# Nanobody replacements at an interface with Vibrio DNA polymerase III subunit beta

The target was DNA polymerase III subunit beta from Vibrio.

Target sequence: MKKLALALFVLMITACTSPSSNLSKINWTQGNLAALSDTAVQLKSNLWIDKMPKVDGTTENQSLNGTLMLDTSGELSAELVVQMVVIKQKDNTWIVQGDETELRTLSENLWEVVFTTEIPVDVEKRVHVALELSDKNGDVWLVERNVAIDKVY

Starting nanobody, numbered sequentially along the chain: QVQLVESGGALVQPGGSLRLSCAASGFTSYTALMRWYRQAPGKEREWVATIRRLKDSTAYEDSVKGRFTISRDDARNTVYLQMNSLKPEDTAVYYCAKLIPDITTGRMVFSWGQGTQVTVSS

Modelled complex:
């Protein structure tokens, strides 16, 4: 009885962990401008790596940093949620979950989504960026292609 | 754009302590990569310390490790450099820099303050 219940519990836990179907919805050829509710939103992606040494003098596993600027036609909802950021480079795709990002209002018409992530991107190559936003009225994707990664010293 | 104002530079004796402040105002990206640099007379500007908001990480140039501590107060948009056990070779103008998106080019660039003089002399 206890062994069977434990096995069923383990199987149920593992069945709930595959969110990959959302990535197939990304139209990588769409633009960086979309409407969310009645507000136009335009994405401008700023990506960089810090080339300065870490505390112990090593630079292993360089972090990719992103500042995704949102230029808007009006004030976005306070209920706006960042669902994810997706980075694509050639055949590789990486996800930054929304709870690993921070959304900030710089002004009524300028917002930013910031993140830092450890991914093995080739920093000498450009990437494609997709951002999923949602509010009570729906979800939207914004895509920016061929984004350079700045090296800062 | 962003304006950075350093303060707290002074003349101190060797072994003394100072706390530098760097207040940011104007358009301020939340990315909050901020650094301290210093430039001694006749020398190149050199990196001293870095603080990032995300990952809550810091880094230091070797000669200041264990003596200097960088910290931040996000509510005041201010970064600090606590300098302990000061030595004559720490004498320099100290600059803060903040990494921001350049609205003209769309590239990440540093915005610089005007600097604050630290002099360590007996």
């Amino acid at each position: 009885m206890k062994k069977l219940a434990l096995a069923l519990f383990v199987l149920m836990i593992t069945a709930c962990t595959s969110p990959s179907s959302n990535l197939s919805k990304i139209n990588w050829t769409q633009g960086n401008l979309a409407a969310l509710s009645d507000t136009a939103v335009q994405l401008k992606s700023n990506l960089w790596i810090d080339k300065m040494p870490k505390v112990d003098g090593t630079t292993e596993n360089q972090s990719l940093n992103g500042t995704l600027m949102l230029d808007t036609s009006g004030e976005l909802s306070a209920e706006l949620v960042v669902q994810m950021v997706v980075i694509k480079q050639k055949d590789n795709t990486w996800i930054v979950q929304g709870d690993e990002t921070e959304l900030r209002t710089l002004s009524e018409n300028l917002w930013e989504v910031v993140f830092t992530t450890e991914i093995p991107v080739d920093v000498e190559k450009r990437v494609h960026v997709a951002l999923e936003l949602s509010d009570k009225n729906g979800d939207v994707w914004l895509v920016e292609r061929n984004v350079a990664i700045d090296k800062v010293y | 754009q962003v304006q950075l104002v350093e303060s707290g530079g002074a003349l101190v004796q060797p072994g003394g302590s100072l706390r530098l402040s760097c207040a940011a105002s104007g358009f301020t990206s939340y990315t909050a990569l901020m650094r301290w640099y210093r430039q001694a007379p006749g020398k190149e500007r050199e990196w001293v310390a870095t603080i990032r908001r995300l990952k809550d990480s810091t880094a230091y140039e070797d000669s200041v490790k264990g003596r200097f501590t960088i910290s931040r107060d996000d509510a005041r948009n201010t970064v600090y450099l606590q300098m302990n056990s000061l030595k004559p070779e720490d004498t320099a103008v100290y600059y803060c820099a903040k990494l921001i998106p350049d609205i003209t080019t769309g590239r990440m660039v540093f915005s610089w303050g005007q600097g604050t003089q630290v002099t360590v002399s007996s």

All structures and effects described here were predicted rather than measured, and real binding may differ.

## The surface around target Trp48 and Asp50

The first candidate introduced Thr31→Tyr/Arg35→Met into CDR1 of the starting nanobody, which served as the template. Thr31 had rested against target Trp48 and Thr67, while Arg35 had formed a salt bridge with target Asp50, contacted target Met52 and Tyr153, and hydrogen-bonded to the latter's backbone. The model indicated a greatly weakened interface. No reliable pose emerged; lost charge pairing and crowding by tyrosine were both possible causes.

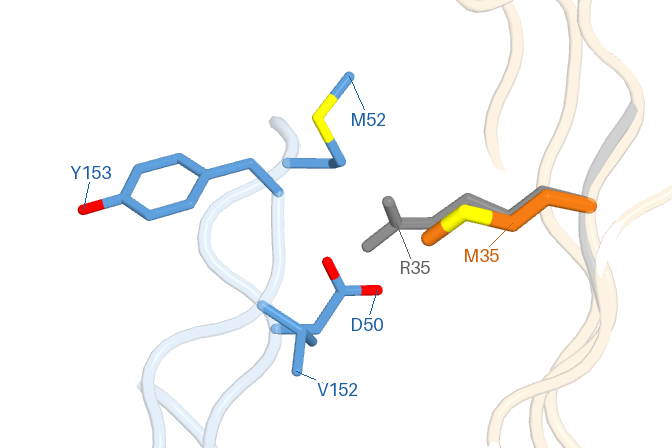
Arg35→Met overlaid on the template pose, with the old side chain gray, the new one orange, and target Asp50, Met52, Val152 and Tyr153 blue. In every panel, a dashed line is a polar contact in that particular model; only those that persist from model to model count as bonds in the text.

Arg52→Tyr replaced a CDR2 residue that also formed a salt bridge with target Asp50. In summary, the predicted change was neutral. Tyrosine lay against the same aspartate and hydrogen-bonded to it, perhaps compensating for the missing charge.

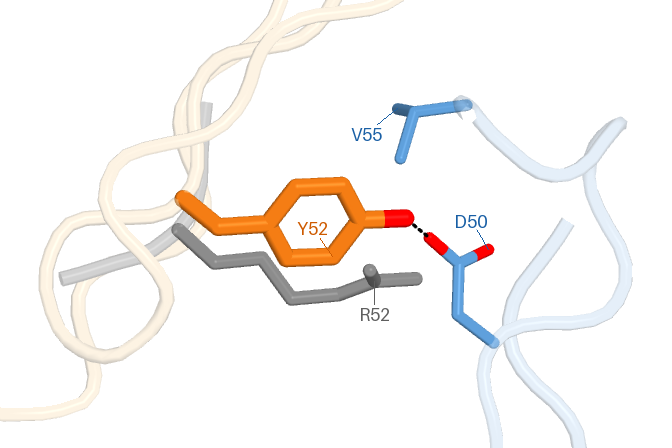
Arg52→Tyr beside target Asp50 and Val55.

Arg35→Gly/Leu99→Phe removed the CDR1 partner of target Asp50 and enlarged a CDR3 residue lying against target Trp48 and Val152. For predicted binding, the pair was severely detrimental. The nanobody could not be placed reliably. Both candidates lacking Arg35 had now behaved this way, suggesting a need for it, although neither replaced it alone.

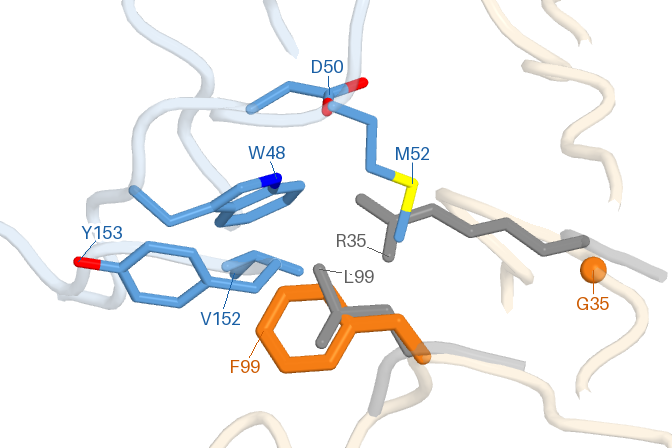
Arg35→Gly/Leu99→Phe with target Trp48, Asp50 and Val152.

Thr31→Asn/Thr58→Ala altered the contact with target Trp48 and Thr67, along with a CDR2 residue that grazed target Val55. The model suggested an interface of similar strength. Asn31 met target Trp48 and Val114 and hydrogen-bonded to the backbone of target Gly66, while Ala58 made no lasting contact. Position 31 apparently tolerated another small polar residue.

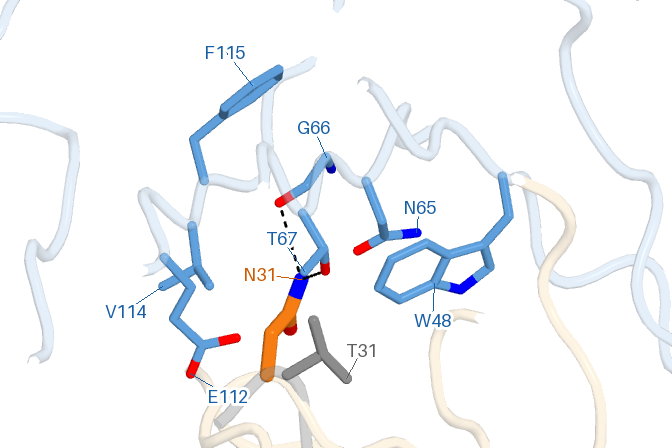
Thr31→Asn among target Trp48, Gly66, Thr67 and Val114.

## The strands bearing target Arg104 and Glu112

Tyr30→Phe/Thr58→Leu was also made on the starting template. Tyr30, in CDR1, had lain against target Arg104 and Glu112 and bonded to the latter through its own backbone; Thr58 was peripheral. The computed result amounted to a neutral change. Phe30 kept the backbone bond and contacted target Arg104 and Leu106, so the hydroxyl seemed dispensable. Leu58 found no stable partner.

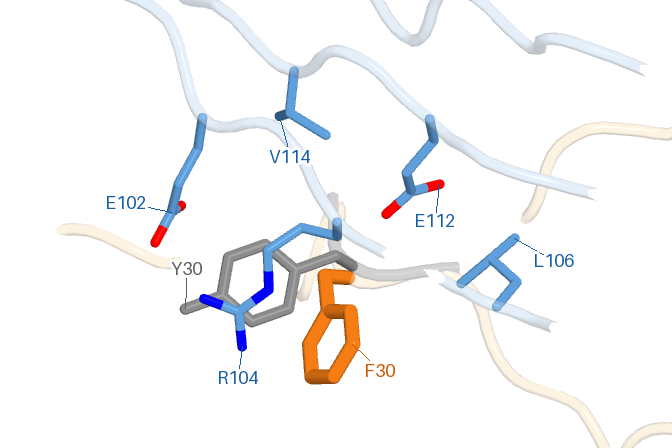
Tyr30→Phe near target Arg104, Leu106 and Glu112.

Tyr30→Phe/Arg53→Leu combined the same ring replacement with removal of a CDR2 arginine that paired with target Glu102 but lay close to the positive target Arg104. For modelled binding this was beneficial, and the candidate became the template. Phe30 contacted target Thr67, Arg104, Glu112 and Val114, and binder Leu54 reached target Glu102. Leu53 had no persistent contact, and binder Arg35 lost its bond to target Tyr153. Because Phe30 had appeared in a neutral pair, relief of charge repulsion was a plausible explanation, though Arg53→Leu was never tested alone.

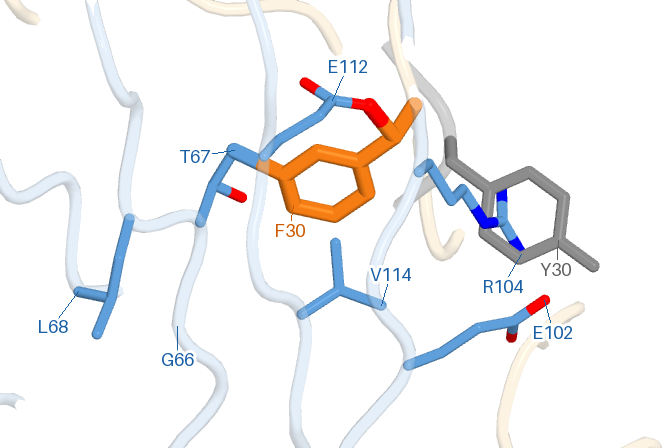
Tyr30→Phe with target Thr67, Arg104, Glu112 and Val114.

## Binder position 52 and the CDR1 rim

Arg52→Trp/Arg107→Met replaced one arginine that now only skirted target Asp50 and another, in CDR3, that formed a salt bridge with target Asp150. The model indicated a weaker interface. Trp52 hydrogen-bonded to target Asp50, but Met107 scarcely reached target Asn46 and Asp150, and binder Phe30 lost its hold on target Glu112. These losses may have outweighed the new bond.

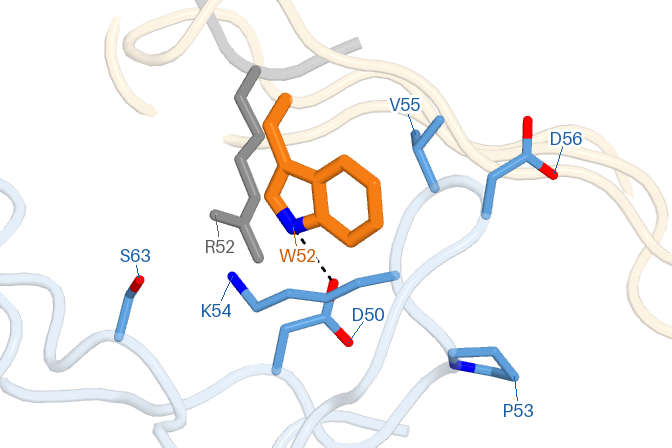
Arg52→Trp near target Asp50, Pro53 and Val55.

Ser29→Gly/Arg52→Glu changed two light contacts, the first with target Leu106 and Glu112, the second with target Asp50. Overall, the prediction was a setback. Gly29 remained marginal, whereas Glu52 placed a negative charge beside the target aspartate, making repulsion the likelier cause.

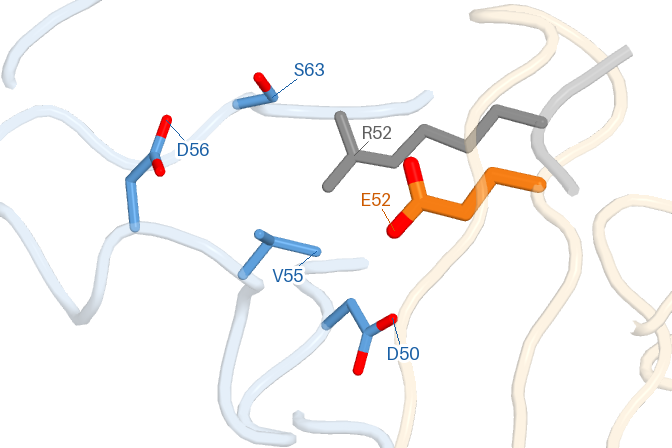
Arg52→Glu near target Asp50 and Asp56.

Thr28→Val/Arg52→Lys involved residues at the fringes of target Leu106 and Asp50, respectively. For expected binding, the pair was neutral. Both contacts stayed slight, with Lys52 also brushing target Asn65. Retaining a positive charge presumably suited the acidic neighbour.

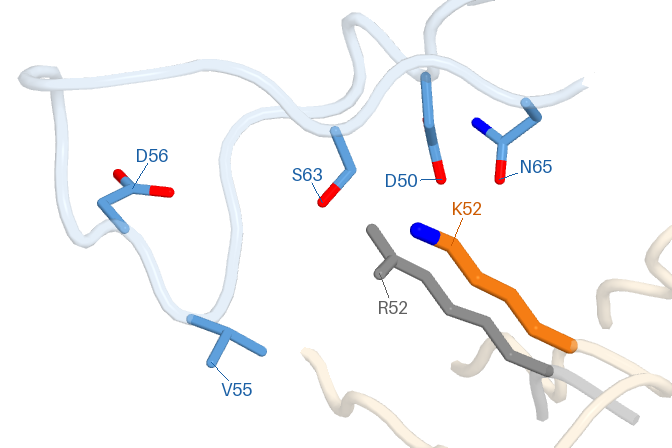
Arg52→Lys with target Asp50, Ser63 and Asn65.

Phe27→Tyr/Thr28→Asn changed two CDR1 residues that only grazed target Leu106. According to the model, the interface remained about as strong. Tyr27 settled against that leucine while Asn28 stayed peripheral, suggesting that this rim accepted added polarity.

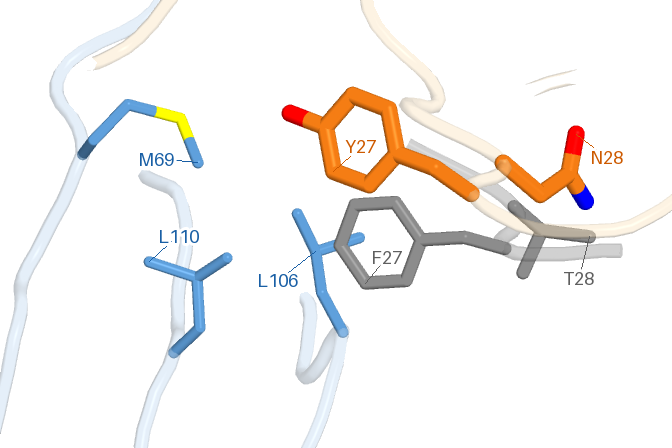
Phe27→Tyr/Thr28→Asn beside target Met69, Leu106 and Leu110.

Phe30→Leu/Leu99→Lys replaced the ring spanning target Thr67, Arg104, Glu112 and Val114, and the leucine against target Trp48 and Val152. The computed outcome was a major setback. No dependable pose was obtained. Burying a lysine charge on a hydrophobic patch would probably be costly, but loss of the ring could also have contributed.

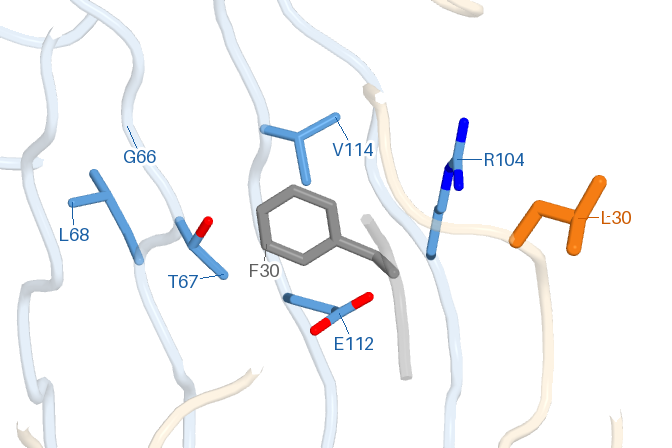
Phe30→Leu overlaid on the template pose, with target Thr67, Arg104, Glu112 and Val114.

## CDR3 and the neighbours of target Trp48

Thr104→Val altered a CDR3 residue with no regular target partner. For predicted binding it was neutral, and the template was unchanged. Valine likewise stayed clear of the target, which probably explained the indifference.

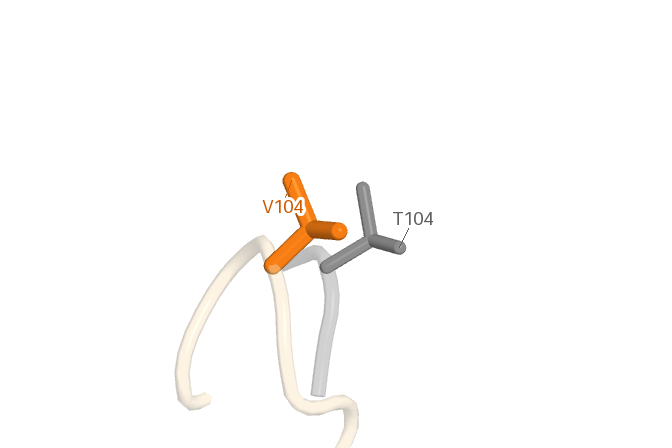
Thr104→Val, with no target residue near enough to be drawn.

Met108→Val shortened a CDR3 residue that contacted target Asn46 and Trp48 and bonded through its backbone to target Asp150. The model indicated a stronger interface, and this candidate became the template. Val108 kept the bond and fitted against target Trp48 and Asp150, while binder framework residue Trp47 gained contact with target Pro53. The compact, β-branched side chain may have steadied the bonded backbone.

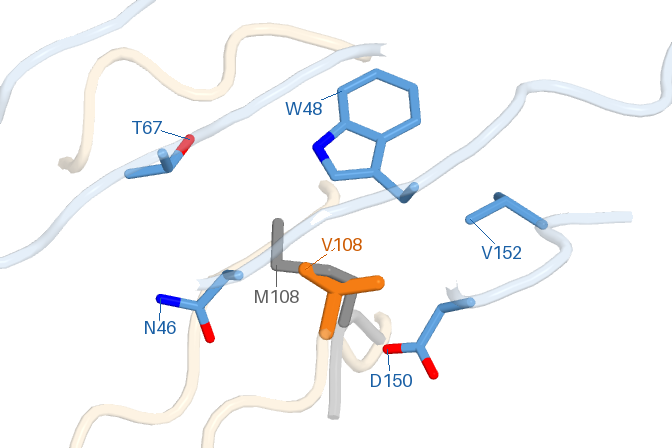
Met108→Val among target Asn46, Trp48 and Asp150.

Ala32→Gly/Thr104→Val changed a CDR1 alanine lacking any stable target contact and a threonine that now brushed target Lys44. In sum, the prediction was a large improvement, and both replacements entered the template. Gly32 lightly touched target Trp48, and Val104 remained marginal. Binder Leu54 regained target Glu102 and the backbone of binder Asp102 bonded to target Asn46, although binder Phe30 lost its backbone bond and binder Thr31 left target Trp48. The earlier neutrality of Thr104→Val, on a different template, pointed tentatively to glycine, which may have let CDR1 settle differently. Direct contacts did not explain the size of the gain.

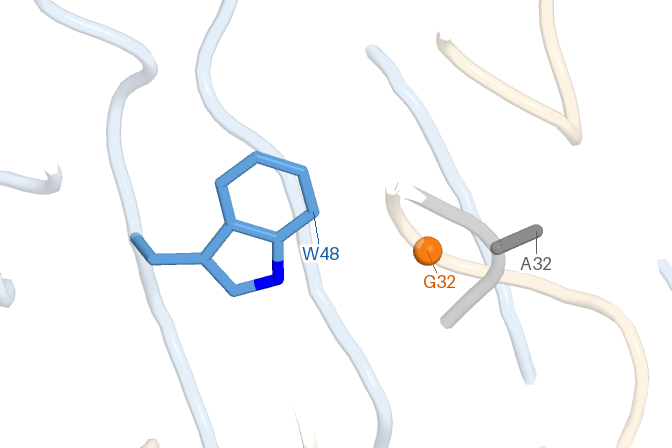
Ala32→Gly beside target Trp48.

## Loop contacts across the target strands

Thr28→Leu/Leu54→Tyr enlarged a residue skimming target Leu106 and a CDR2 leucine seated on target Glu102, Val114 and Phe115. For modelled binding, the pair was detrimental. Leu28 stayed peripheral, while Tyr54 added contact with target Thr116 and a bond to the backbone of target Glu100. However, binder Arg52 and Lys55 lost hydrogen bonds to target Met52 and Ser63, respectively, so the larger ring may have displaced CDR2.

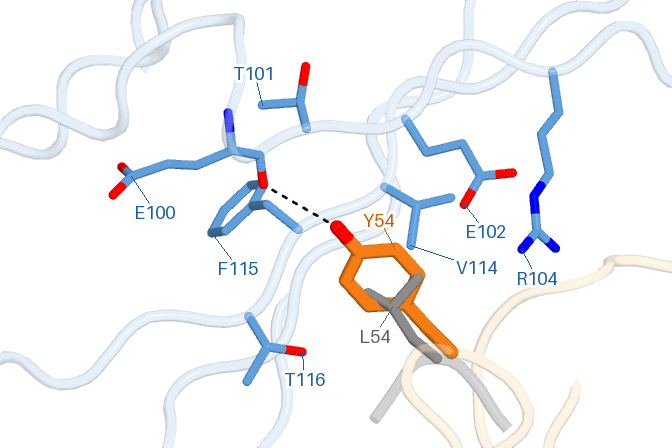
Leu54→Tyr with target Glu100, Glu102, Val114, Phe115 and Thr116.

Phe27→Thr/Ile103→Leu replaced a ring now lying on target Leu106, Ser107 and Leu110, and a CDR3 residue touching target Lys44, Met69 and Asp71. The model left interface strength essentially unchanged. Thr27 retained only target Leu106, and Leu103 only target Met69. New contacts from binder Ser29 and Phe30 possibly compensated.

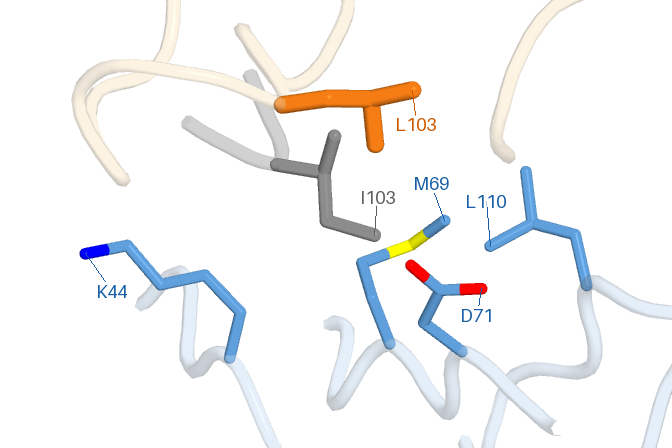
Ile103→Leu near target Lys44, Met69 and Asp71.

Leu33→Val/Ile103→Tyr shortened a CDR1 residue resting on target Trp48 and Asp50 and enlarged the isoleucine facing target Lys44, Met69 and Asp71. The predicted result was a severe setback. The complex could not be modelled with confidence, leaving a gap at position 33 or crowding at position 103 as conjectures.

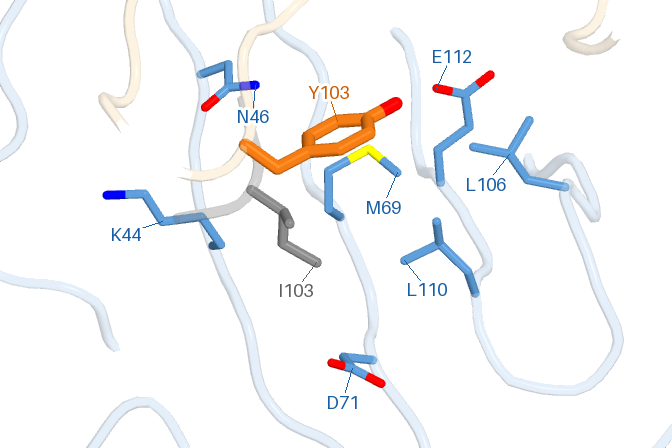
Ile103→Tyr with target Lys44, Asn46, Met69 and Asp71.

Arg52→Glu/Val108→Met reversed the charge of a residue now salt-bridged to target Asp50 and bonded to the backbone of target Met52, and restored methionine where valine met target Trp48 and Asp150. For expected binding, the pair was strongly detrimental. Glu52 merely grazed target Thr116. Met108 kept the backbone bond, but binder Arg35, Trp47 and Pro101 each lost an interaction. Both replacements probably contributed, given their earlier behaviour.

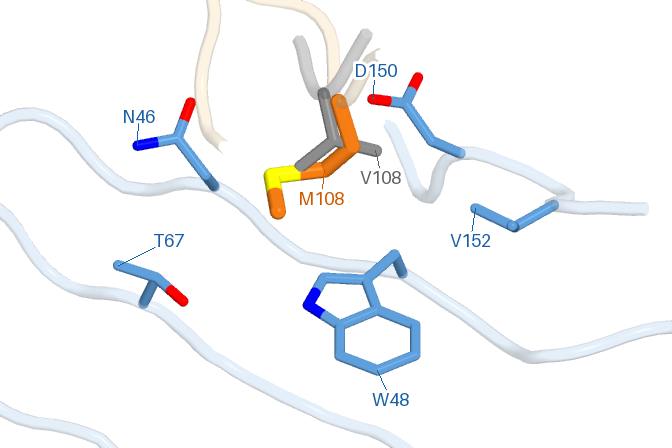
Val108→Met among target Asn46, Trp48, Asp150 and Val152.

## The whole interface

The best design carried Tyr30→Phe/Ala32→Gly/Arg53→Leu/Thr104→Val/Met108→Val. Its interface was modelled confidently and was predicted to be far better than that of the starting nanobody.

Final sequence: QVQLVESGGALVQPGGSLRLSCAASGFTSFTGLMRWYRQAPGKEREWVATIRLLKDSTAYEDSVKGRFTISRDDARNTVYLQMNSLKPEDTAVYYCAKLIPDIVTGRVVFSWGQGTQVTVSS

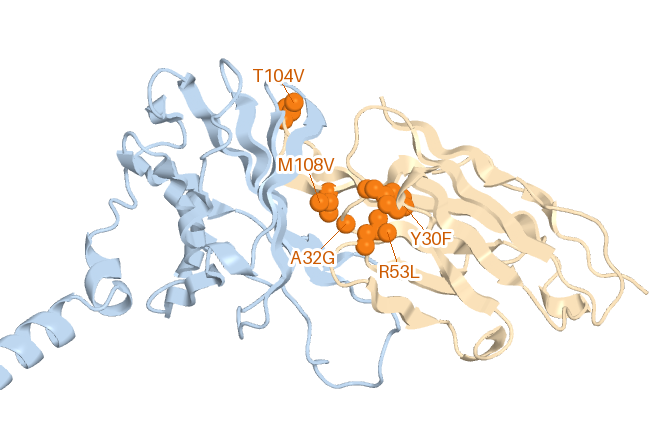
The final complex, with the target pale blue, the binder pale orange and side chains differing from the start as orange spheres.

The predictions favoured a hydrophobic centre, with binder Leu33, Leu99, Val108 and Phe110 covering the patch formed by target Trp48 and Val152. Around it they favoured positive side chains facing aspartates: binder Arg35 and Arg52 at target Asp50, and binder Arg107 at target Asp150. Position 52 also tolerated tyrosine or lysine on earlier templates. In the framework, binder Tyr37 bonded to the backbone of target Tyr153 and binder Trp47 covered target Met52 and Pro53, though neither was varied.

The preferred binder also had glycine at 32, an uncharged residue at 53 near target Arg104, and leucine at 54. The predictions argued against an acid at 52, methionine in place of valine at 108, removal of Arg35 or Arg107, charge or extra bulk at 99, smaller residues at 30 or 33, and tyrosine at 31, 54 or 103. Apart from position 108, these cautions rested on paired replacements, so the contribution of each remained an inference.